# Substitutions in an antibody Fv against a bacterial ArsR-type protein

The target is a bacterial HTH arsR-type domain-containing protein.

Target sequence: MNFTINDFDEEKLYDLADLFKIFGDTTRIKILYMLRKGELCVNDVAQELHMTQSAVSHQLKILRQSKLVRNRREGKSLFYSLNDDHVVTIIDQGMEHICE

Starting Fv, numbered sequentially along each chain: VH: QVQLVQSGAEVKKPGASVKVSCKAFGYTSTSYFMHWVRQAPGQGLEWVGWILISSGTARYAQKFQGRVTMTRDTSISTAYMELSRLRSDDTAVYYCAREELLFFGDKKIYWGQGTMVTVSS VL: DIQMTQSPSSVSASVGDRVTIACQASQSVLKYVNWYQQRPGKAPQLLIYKASSLQSGVPSRFSGSGSGTDFTLTINSLQPEDFATYYCQQDLRIPFTFGGGTKLEIK

In silico complex, binder last:
């Protein structure tokens, strides 16, 4: 009947909490949602969100460091995409909850 | 209410190019993807690609890469799809489909009436 | 590319019948499947998105279910206007591939 917490649960809980902090920003949510349809560059996101390219680039760096997006170089441009398919699922489930 | 009106039917010879237009009426936002989808006679639907209207960035299905170009002119609310080096198996109805870039809520997609492109020698 | 396999390719049914159309993806598409209706000579129209969400203005006799690789469109109590071709489509990953279609014919 008792729950036992092993020594490694705390590190996973910190990682999960940090992940939700990254999602706790409306700008980053919008960026992740835009990338659902395929690769986009900094300028695509900047134009759509009415932000400077430097501000968008900063947000994409945060997302990449958190492993939510990845990039590749094509010519002079960096193109960003979602790192895995579950990123969009997290957003969609959150939206379903708040629209209940 | 958004309405999409496409250019008229085209008859082309193999090796030529075709450029189909899709003009949007009603809501004037540029925050949408314009998809292009084709349907050969008696066949199913095939996704060709999309263009993000705000920036003009486009992505294509690999089978069309190098032969298709999607563009837009936001001043006249018109998207274009150009397909080059036409061959007989490019004969199809070509649809534009506008998908709103909504950050919240339901999926919204509007279809044009289709443009028949016939490739024959 | 993710292949979408629809079955059956055609079905004959009567007004008032219940029809179920299946769609299978070659790999998981989570819940990112749309269902379209196409009447002869017309553009496709969206019925269902995200596997089970009913598009605004679509009658409640249409429903969708499934996740992962197996998806179903169900039409309860068929009406004369429902005789059309139905397509599933995945929109998780480009190219956003369609199933081969299911033609629903009047018996």
């Amino acid at each position: 009947m008792n729950f036992t917490i092993n020594d490694f649960d705390e590190e996973k809980l910190y990682d999960l909490a940090d992940l939700f902090k990254i999602f706790g920003d409306t700008t980053r949510i919008k960026i992740l949602y835009m990338l659902r349809k395929g690769e986009l560059c900094v300028n695509d996101v900047a134009q759509e969100l009415h932000m400077t390219q430097s501000a968008v680039s900063h947000q994409l760096k945060i997302l990449r460091q958190s492993k939510l997006v990845r990039n590749r170089r094509e010519g002079k441009s960096l193109f960003y995409s979602l790192n895995d398919d579950h990123v969009v699922t997290i957003i969609d489930q959150g939206m379903e909850h708040i629209c209940e | 209410q958004v309405q999409l009106v496409q250019s008229g039917a085209e008859v082309k010879k193999p090796g030529a190019s075709v450029k189909v237009s899709c003009k949007a009426f009603g809501y004037t936002s540029t925050s949408y993807f314009m998809h292009w989808v084709r349907q050969a006679p008696g066949q199913g639907l095939e996704w060709v690609g999309w263009i993000l209207i705000s920036s003009g960035t486009a992505r294509y299905a690999q089978k069309f890469q190098g032969r298709v170009t999607m563009t837009r002119d936001t001043s006249i609310s018109t998207a274009y799809m150009e397909l080059s080096r036409l061959r007989s198996d490019d004969t199809a109805v070509y649809y534009c489909a506008r998908e709103e870039l909504l950050f919240f809520g339901d999926k919204k997609i509007y279809w044009g009436q289709g443009t028949m492109v016939t490739v024959s020698s | 590319d993710i292949q979408m396999t629809q079955s059956p390719s055609s079905v004959s049914a009567s007004v008032g019948d219940r029809v179920t159309i299946a769609c299978q993806a070659s790999q998981s598409v989570l819940k990112y499947v749309n269902w379209y209706q196409q009447r002869p000579g017309k553009a496709p129209q969206l019925l269902i998105y995200k596997a089970s969400s009913l598009q605004s203005g679509v009658p409640s006799r249409f429903s969708g279910s499934g996740s992962g690789t197996d998806f179903t469109l169900t039409i309860n109590s068929l009406q004369p206007e429902d005789f059309a071709t139905y397509y599933c489509q995945q929109d998780l990953r480009i190219p956003f591939t369609f199933g081969g279609g299911t033609k629903l014919e009047i018996k």

All structures and binding outcomes here are computational predictions, and none comes from an assay.

## Design 1

Three heavy substitutions come together: L52->Y, R59->H and F103->S. L52 only grazes target L40, D44 and E48. R59 hydrogen-bonds to the target E39 backbone and rests on F79, while F103 lies against target K30, Y33, M34 and L49.

The variant is predicted to bind far less avidly than the current lead, the starting Fv. No reliable bound structure emerges. Removing a well-packed phenylalanine is a plausible cost, but any of the three could be responsible.

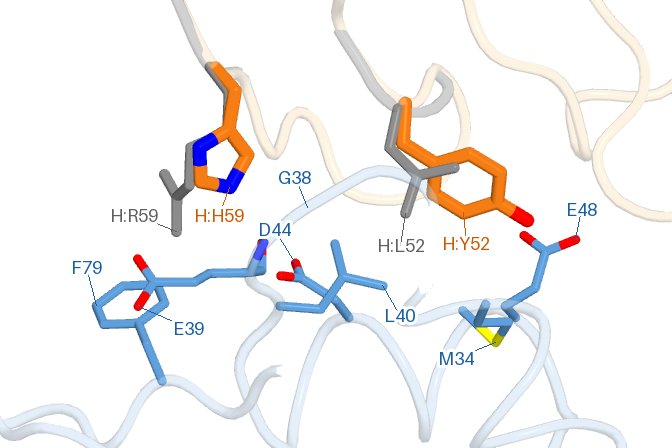
Heavy L52->Y and R59->H laid onto the earlier pose near target E39, L40, D44, E48 and F79, with old side chains gray, new ones orange and target residues blue. Only one of the repeated predictions is pictured each time, with dashes for its possible hydrogen bonds; the text counts only contacts that most of the models share.

## Design 2

Heavy S54->Y replaces a CDR-H2 serine that hydrogen-bonds to target E48.

If this substitution is applied, predicted binding goes down. The tyrosine meets target E48 and H50 and bonds to E48 through the backbone. Heavy L52 and S55 also gain contact with E48, but heavy R59 leaves target F79. The loop may fit differently, though the contacts do not clearly explain the loss.

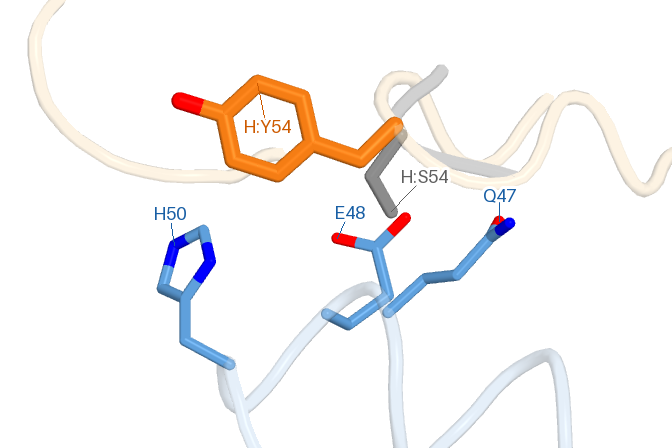
Heavy S54->Y beside target Q47, E48 and H50.

## Design 3

Heavy S31->T changes a CDR-H1 serine hydrogen-bonded to target E48, and heavy L52->Y enlarges the leucine near target L40, D44 and E48.

The predicted consequence for complex formation is a large loss. T31 touches target E48 without the hydrogen bond, while Y52 bonds to E48 and leans on L40. Heavy T57 loses its packing against target D44, so the ring may be displacing its neighbours, although neither substitution is tested alone.

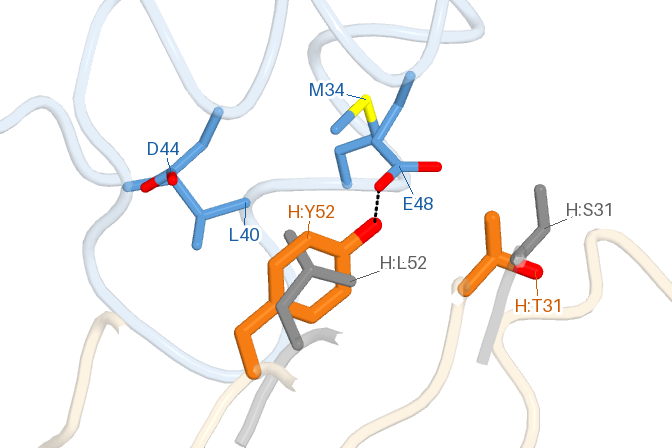
Heavy L52->Y and S31->T with target M34, L40, D44 and E48.

## Design 4

Heavy L102->S is paired with light F96->Y. L102, in CDR-H3, has a backbone hydrogen bond to target Y33, and F96, in CDR-L3, rests against target K37.

The modelled interface binds much as before, so the starting Fv remains the current lead. S102 has no lasting contact, and Y96 bonds to the target K37 backbone. Light D91 loses its salt bridges to target R36 and K37, while light K50 gains one to target D92. These changes may roughly cancel.

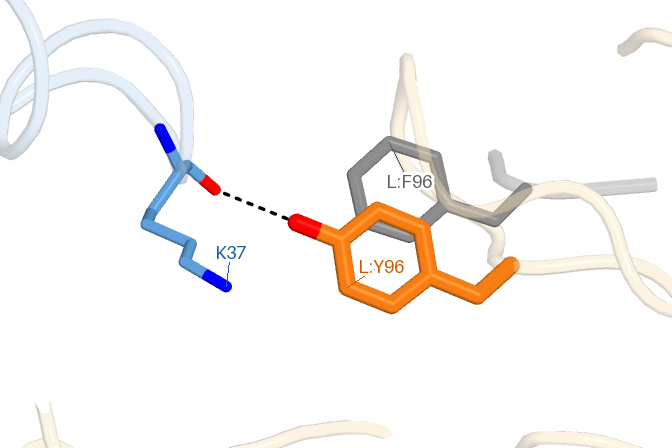
Light F96->Y next to target K37.

## Design 5

This design combines heavy L52->R, heavy T57->Y and light F96->L. L52 makes only glancing contact, T57 sits against target D44 and hydrogen-bonds to it, and F96 contacts target K37.

Computed binding comes out far weaker than for the current lead, with no dependable pose. Arginine might seem suited to the nearby target carboxylates, but crowding in CDR-H2 or loss of the threonine bond could outweigh any attraction.

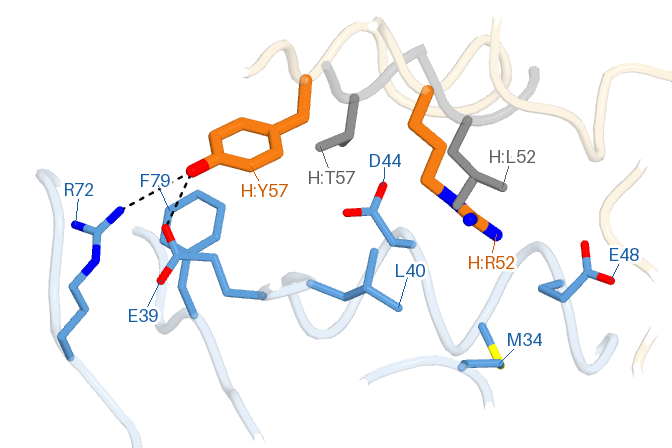
Heavy L52->R and T57->Y with target residues including L40, D44, E48 and F79.

## Design 6

Heavy L102->F alters the CDR-H3 residue whose contact is a backbone hydrogen bond to target Y33.

This variant is predicted to bind more avidly, and it becomes the current lead. The ring settles against target K30, Y33, M34 and E48, taking over the K30 and Y33 contacts from heavy F103. An aromatic side chain probably covers this partly hydrophobic helical surface in a way that neither leucine nor serine does.

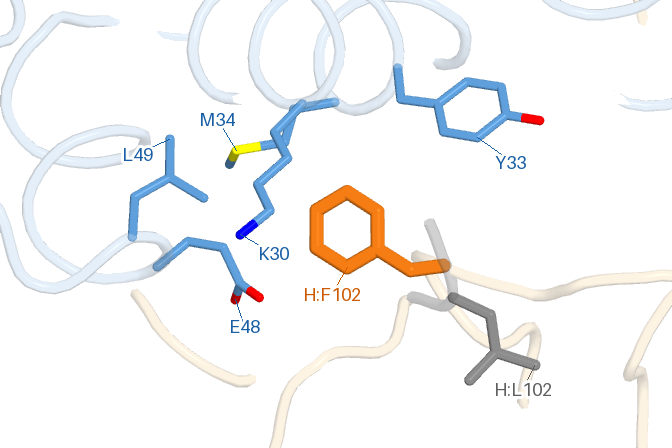
Heavy L102->F among target K30, Y33, M34, E48 and L49.

## Design 7

Heavy L101->Y comes with light K50->N. L101 contacts target M34 and E48 and has a backbone hydrogen bond to R36. K50, in CDR-L2, just brushes target D92.

With both applied, binding is expected to drop. Y101 adds a hydrogen bond to target E48 but loses the one to R36, and heavy F102 no longer reaches E48. N50 has no stable contact. Competition between neighbouring rings could matter, as could removing a positive charge near target D92.

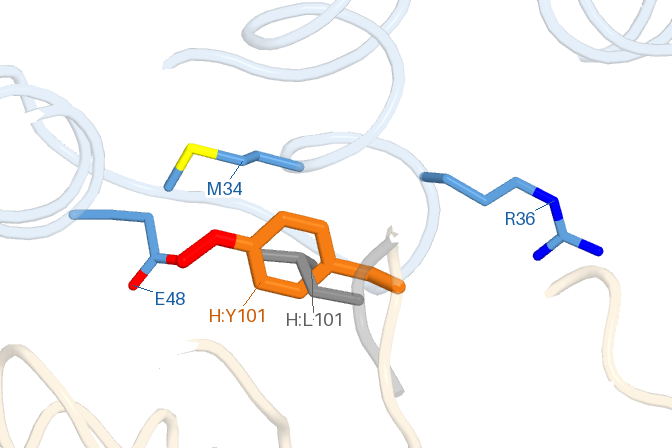
Heavy L101->Y with target M34, R36 and E48.

## Design 8

Heavy T57->I puts a nonpolar branched side chain in place of the CDR-H2 threonine that hydrogen-bonds to target D44.

The computed effect on complex formation is a large loss. Isoleucine still touches target D44 but cannot bond to it through its side chain, and heavy S55 loses its D44 bond too. The likely problem is a carboxylate that stays covered while losing its polar partners.

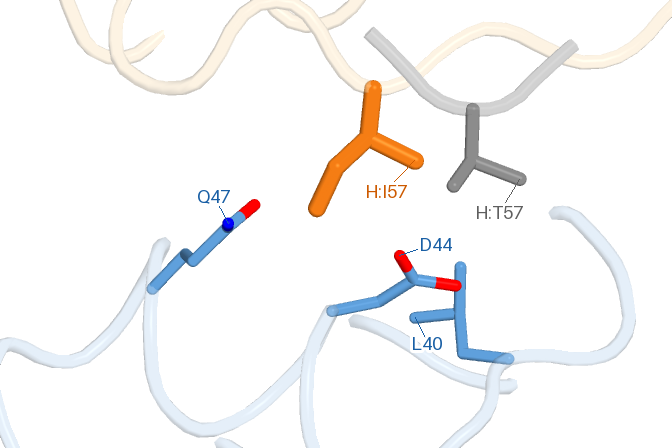
Heavy T57->I near target L40, D44 and Q47.

## Design 9

The heavy chain takes F33->L, I53->P and S54->Y. F33, in CDR-H1, rests on target K37. I53 has no consistent contact, and S54 touches and hydrogen-bonds to target E48.

This interface is predicted to bind better, and all three substitutions enter the current lead. L33 keeps the contact with target K37, P53 reaches target E48, and Y54 spreads across target Q47, E48 and H50. Heavy S55 switches its hydrogen bonding from target D44 to E48. Since S54->Y alone is unfavourable in design 2, context seems to matter. Proline may shape the loop to accommodate the ring, but no substitution is isolated here.

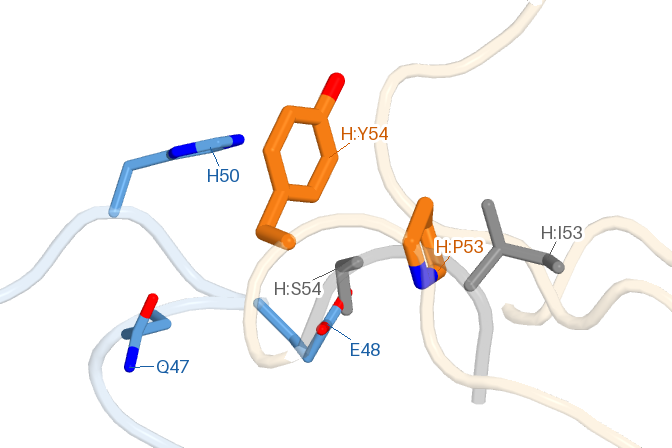
Heavy S54->Y and I53->P beside target Q47, E48 and H50.

## Design 10

The heavy substitutions are L52->H, S55->R and G105->Y. L52 now packs against target L40 and E48. S55 touches target D44 and Q47 and bonds to E48, while G105 in CDR-H3 skims target C99.

The variant is expected to bind much less avidly than the current lead, and no trustworthy pose is found. The larger side chains may not fit, but there are no contacts to confirm that.

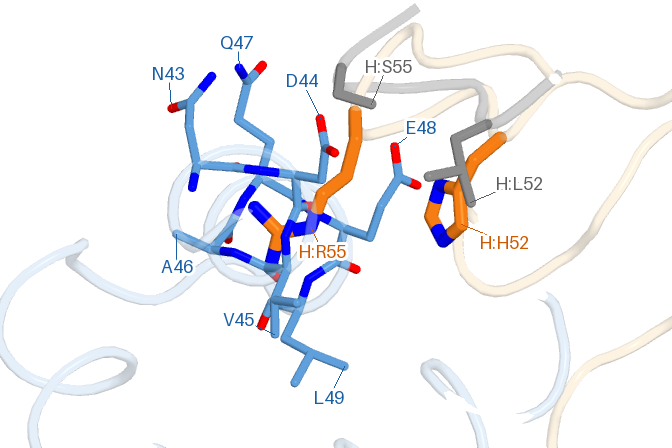
Heavy S55->R and L52->H laid onto the earlier pose along target N43 to L49.

## Design 11

Light R93->Q removes the charge from a CDR-L3 residue that forms a salt bridge with target D85.

If it is applied, predicted binding stays about flat, and the current lead keeps arginine. Glutamine makes no persistent contact, suggesting that the bridge is worth little. That is common when water competes well for both charges.

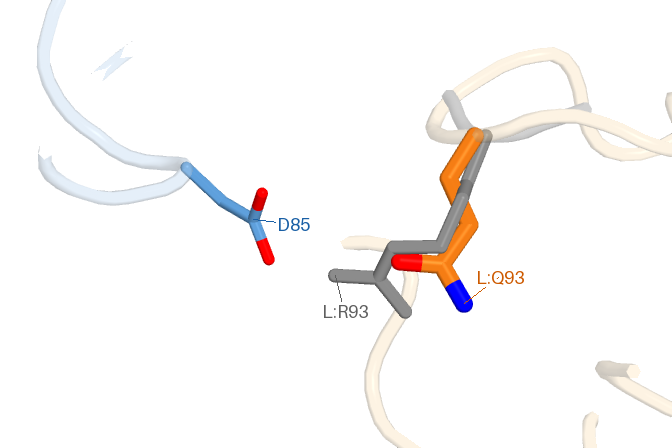
Light R93->Q with target D85.

## Design 12

Heavy F104->W enlarges a CDR-H3 ring that lies against target M95.

The expected consequence for complex formation is no real difference, so phenylalanine stays. Tryptophan keeps target M95 and adds Y33. Either aromatic probably covers the useful part of this patch.

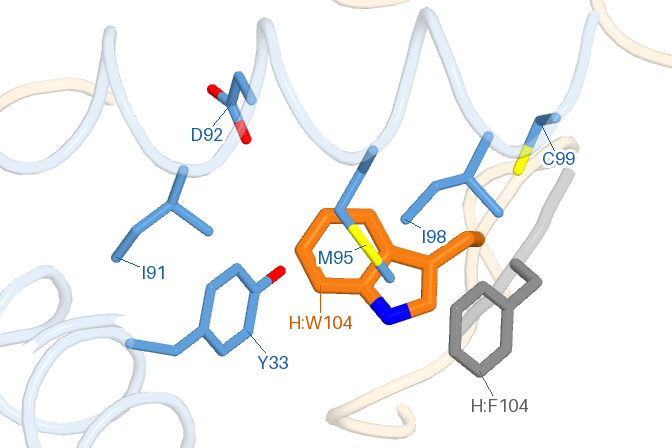
Heavy F104->W among target Y33, I91, D92, M95, I98 and C99.

## Design 13

Heavy L52->D introduces a carboxylate where leucine contacts target L40 and E48.

The interface is predicted to bind far worse, with no convincing bound arrangement. Aspartate presumably sacrifices hydrophobic packing and is repelled by target D44 and E48. Designs with tyrosine, arginine or histidine here also fare badly, although each has other substitutions. Together they suggest a site suited to leucine's size and nonpolar character.

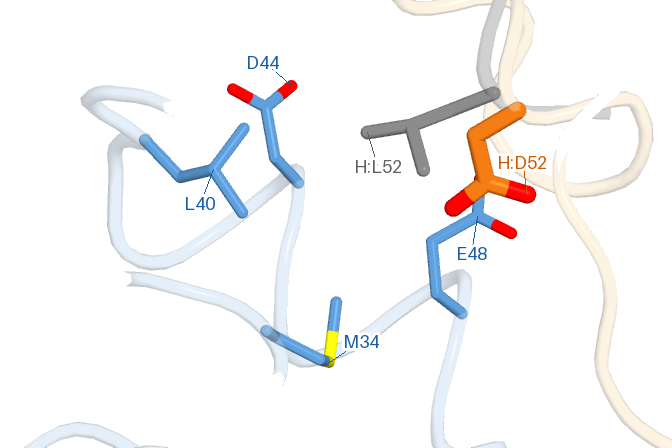
Heavy L52->D laid onto the earlier pose near target M34, L40, D44 and E48.

## Design 14

Heavy Y54->H and T57->H change the tyrosine covering target Q47, E48 and H50 and the threonine bonded to target D44.

Modelled binding comes out weaker than for the current lead. Heavy H54 preserves the tyrosine's contacts, whereas heavy H57 touches target L40 and D44 without the hydrogen bond. That echoes design 8 and makes position 57 the likelier cause, though light Y32 and F96 also lose some packing.

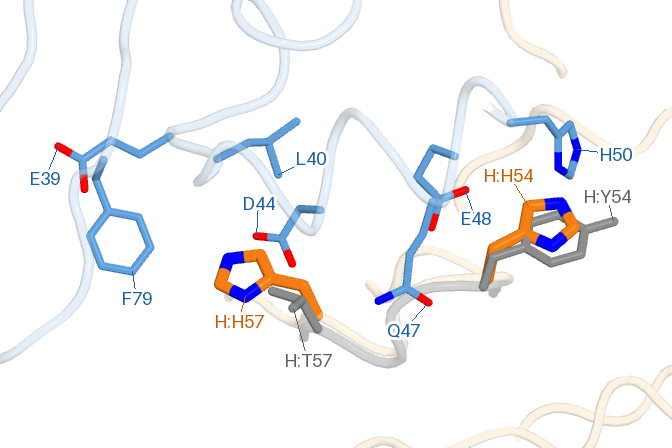
Heavy Y54->H and T57->H with target residues including L40, D44, Q47, E48 and H50.

## Design 15

Heavy P53->I and Y54->S restore the starting residues, alongside light I94->L. P53 touches target E48, Y54 spans target Q47, E48 and H50, and I94 lightly contacts target K37.

The variant is predicted to bind about as well as the current lead, which is retained. I53 loses contact, but heavy S54 and S31 regain hydrogen bonds to target E48, and heavy S55 returns to target D44. Light L94 stays peripheral. CDR-H2 appears to have two comparable arrangements. This hints that heavy F33->L matters in design 9, though the light substitution clouds the comparison.

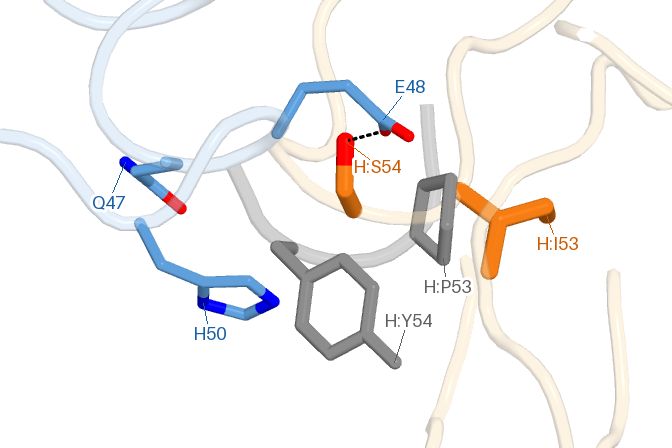
Heavy Y54->S and P53->I beside target Q47, E48 and H50.

## Design 16

Heavy P53->T accompanies light Y32->W. P53 contacts target E48. Y32, in CDR-L1, sits against target R36, T89 and D92 and hydrogen-bonds to D92.

With this pair applied, predicted binding falls sharply. T53 has no regular contact. W32 touches target R36, V88 and D92 without the hydrogen bond, and heavy L101 and F102 lose contact with target K37 and Y33, respectively. Because position 53 tolerates isoleucine, the bulkier ring with no hydroxyl is the stronger suspect, but it is not tested alone.

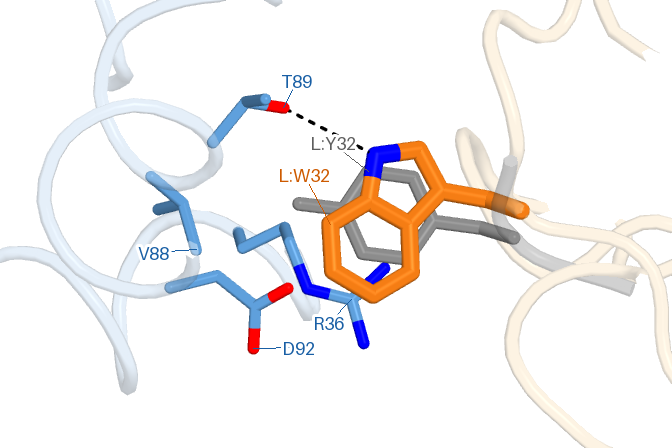
Light Y32->W among target R36, V88, T89 and D92.

## Design 17

Light L92->Y and I94->L both lie in CDR-L3. L92 rests on target D85, and I94 only skirts target K37.

The predicted result for complex formation is a gain, making this the current lead. Y92 keeps the packing and adds a hydrogen bond to target D85, and light D91 gains a salt bridge to target K37. L94 makes only faint contact with target K37 and G38. Giving the aspartate a polar partner is a plausible explanation, although the credit belongs to the pair.

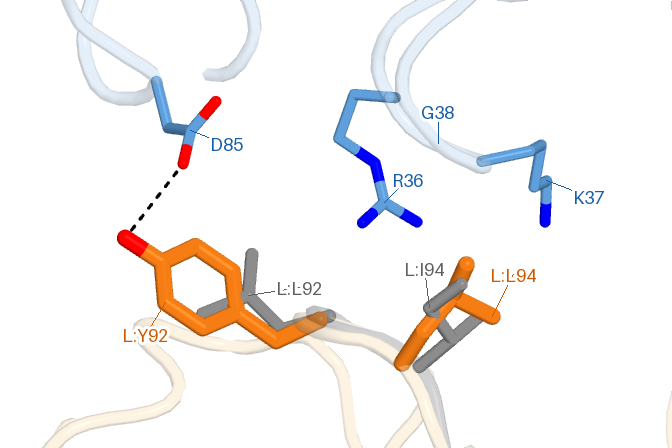
Light L92->Y and I94->L with target R36, K37, G38 and D85.

## The final Fv and what the target wants

Design 17 is the best overall and is predicted to bind far better than the start. It carries heavy F33->L, I53->P, S54->Y and L102->F, plus light L92->Y and I94->L.

Final sequence: VH: QVQLVQSGAEVKKPGASVKVSCKAFGYTSTSYLMHWVRQAPGQGLEWVGWILPYSGTARYAQKFQGRVTMTRDTSISTAYMELSRLRSDDTAVYYCAREELFFFGDKKIYWGQGTMVTVSS VL: DIQMTQSPSSVSASVGDRVTIACQASQSVLKYVNWYQQRPGKAPQLLIYKASSLQSGVPSRFSGSGSGTDFTLTINSLQPEDFATYYCQQDYRLPFTFGGGTKLEIK

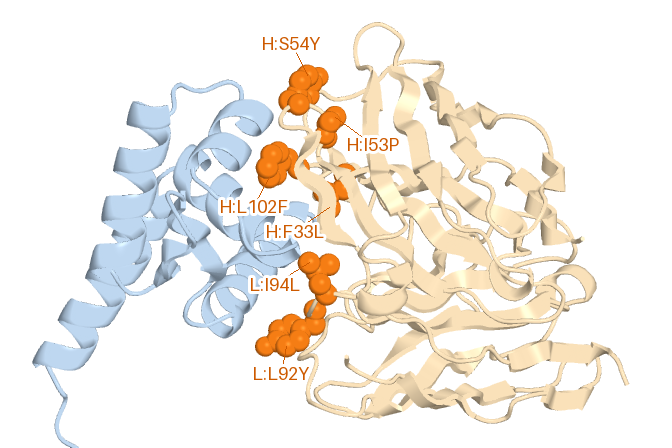
The final complex, with the target pale blue, the binder pale orange and side chains that differ from the start as orange spheres.

The predictions favor an aromatic at heavy 102 against target K30, Y33 and M34, the only gain traced to a single substitution. Around target L40, D44 and E48, they favor leucine at heavy 52 and a small hydrogen-bond donor, threonine, at heavy 57. On the light chain, they lean toward tyrosines at 32 and 92, bonded to target D92 and D85 respectively, though that evidence comes from paired substitutions.

In the final model, target K37 is surrounded by heavy L33, W50 and L101 and light F96, with heavy E99 and light D91 supplying opposite charges. There appears to be more freedom at heavy 104, at light 93, and at heavy 53 and 54 when changed together.

The predictions argue against charged or bulky residues at heavy 52, and against covering a target carboxylate while removing its hydrogen-bond partner. A larger ring is favored only where it adds useful packing or polar contact, and touching more of the target is not enough by itself.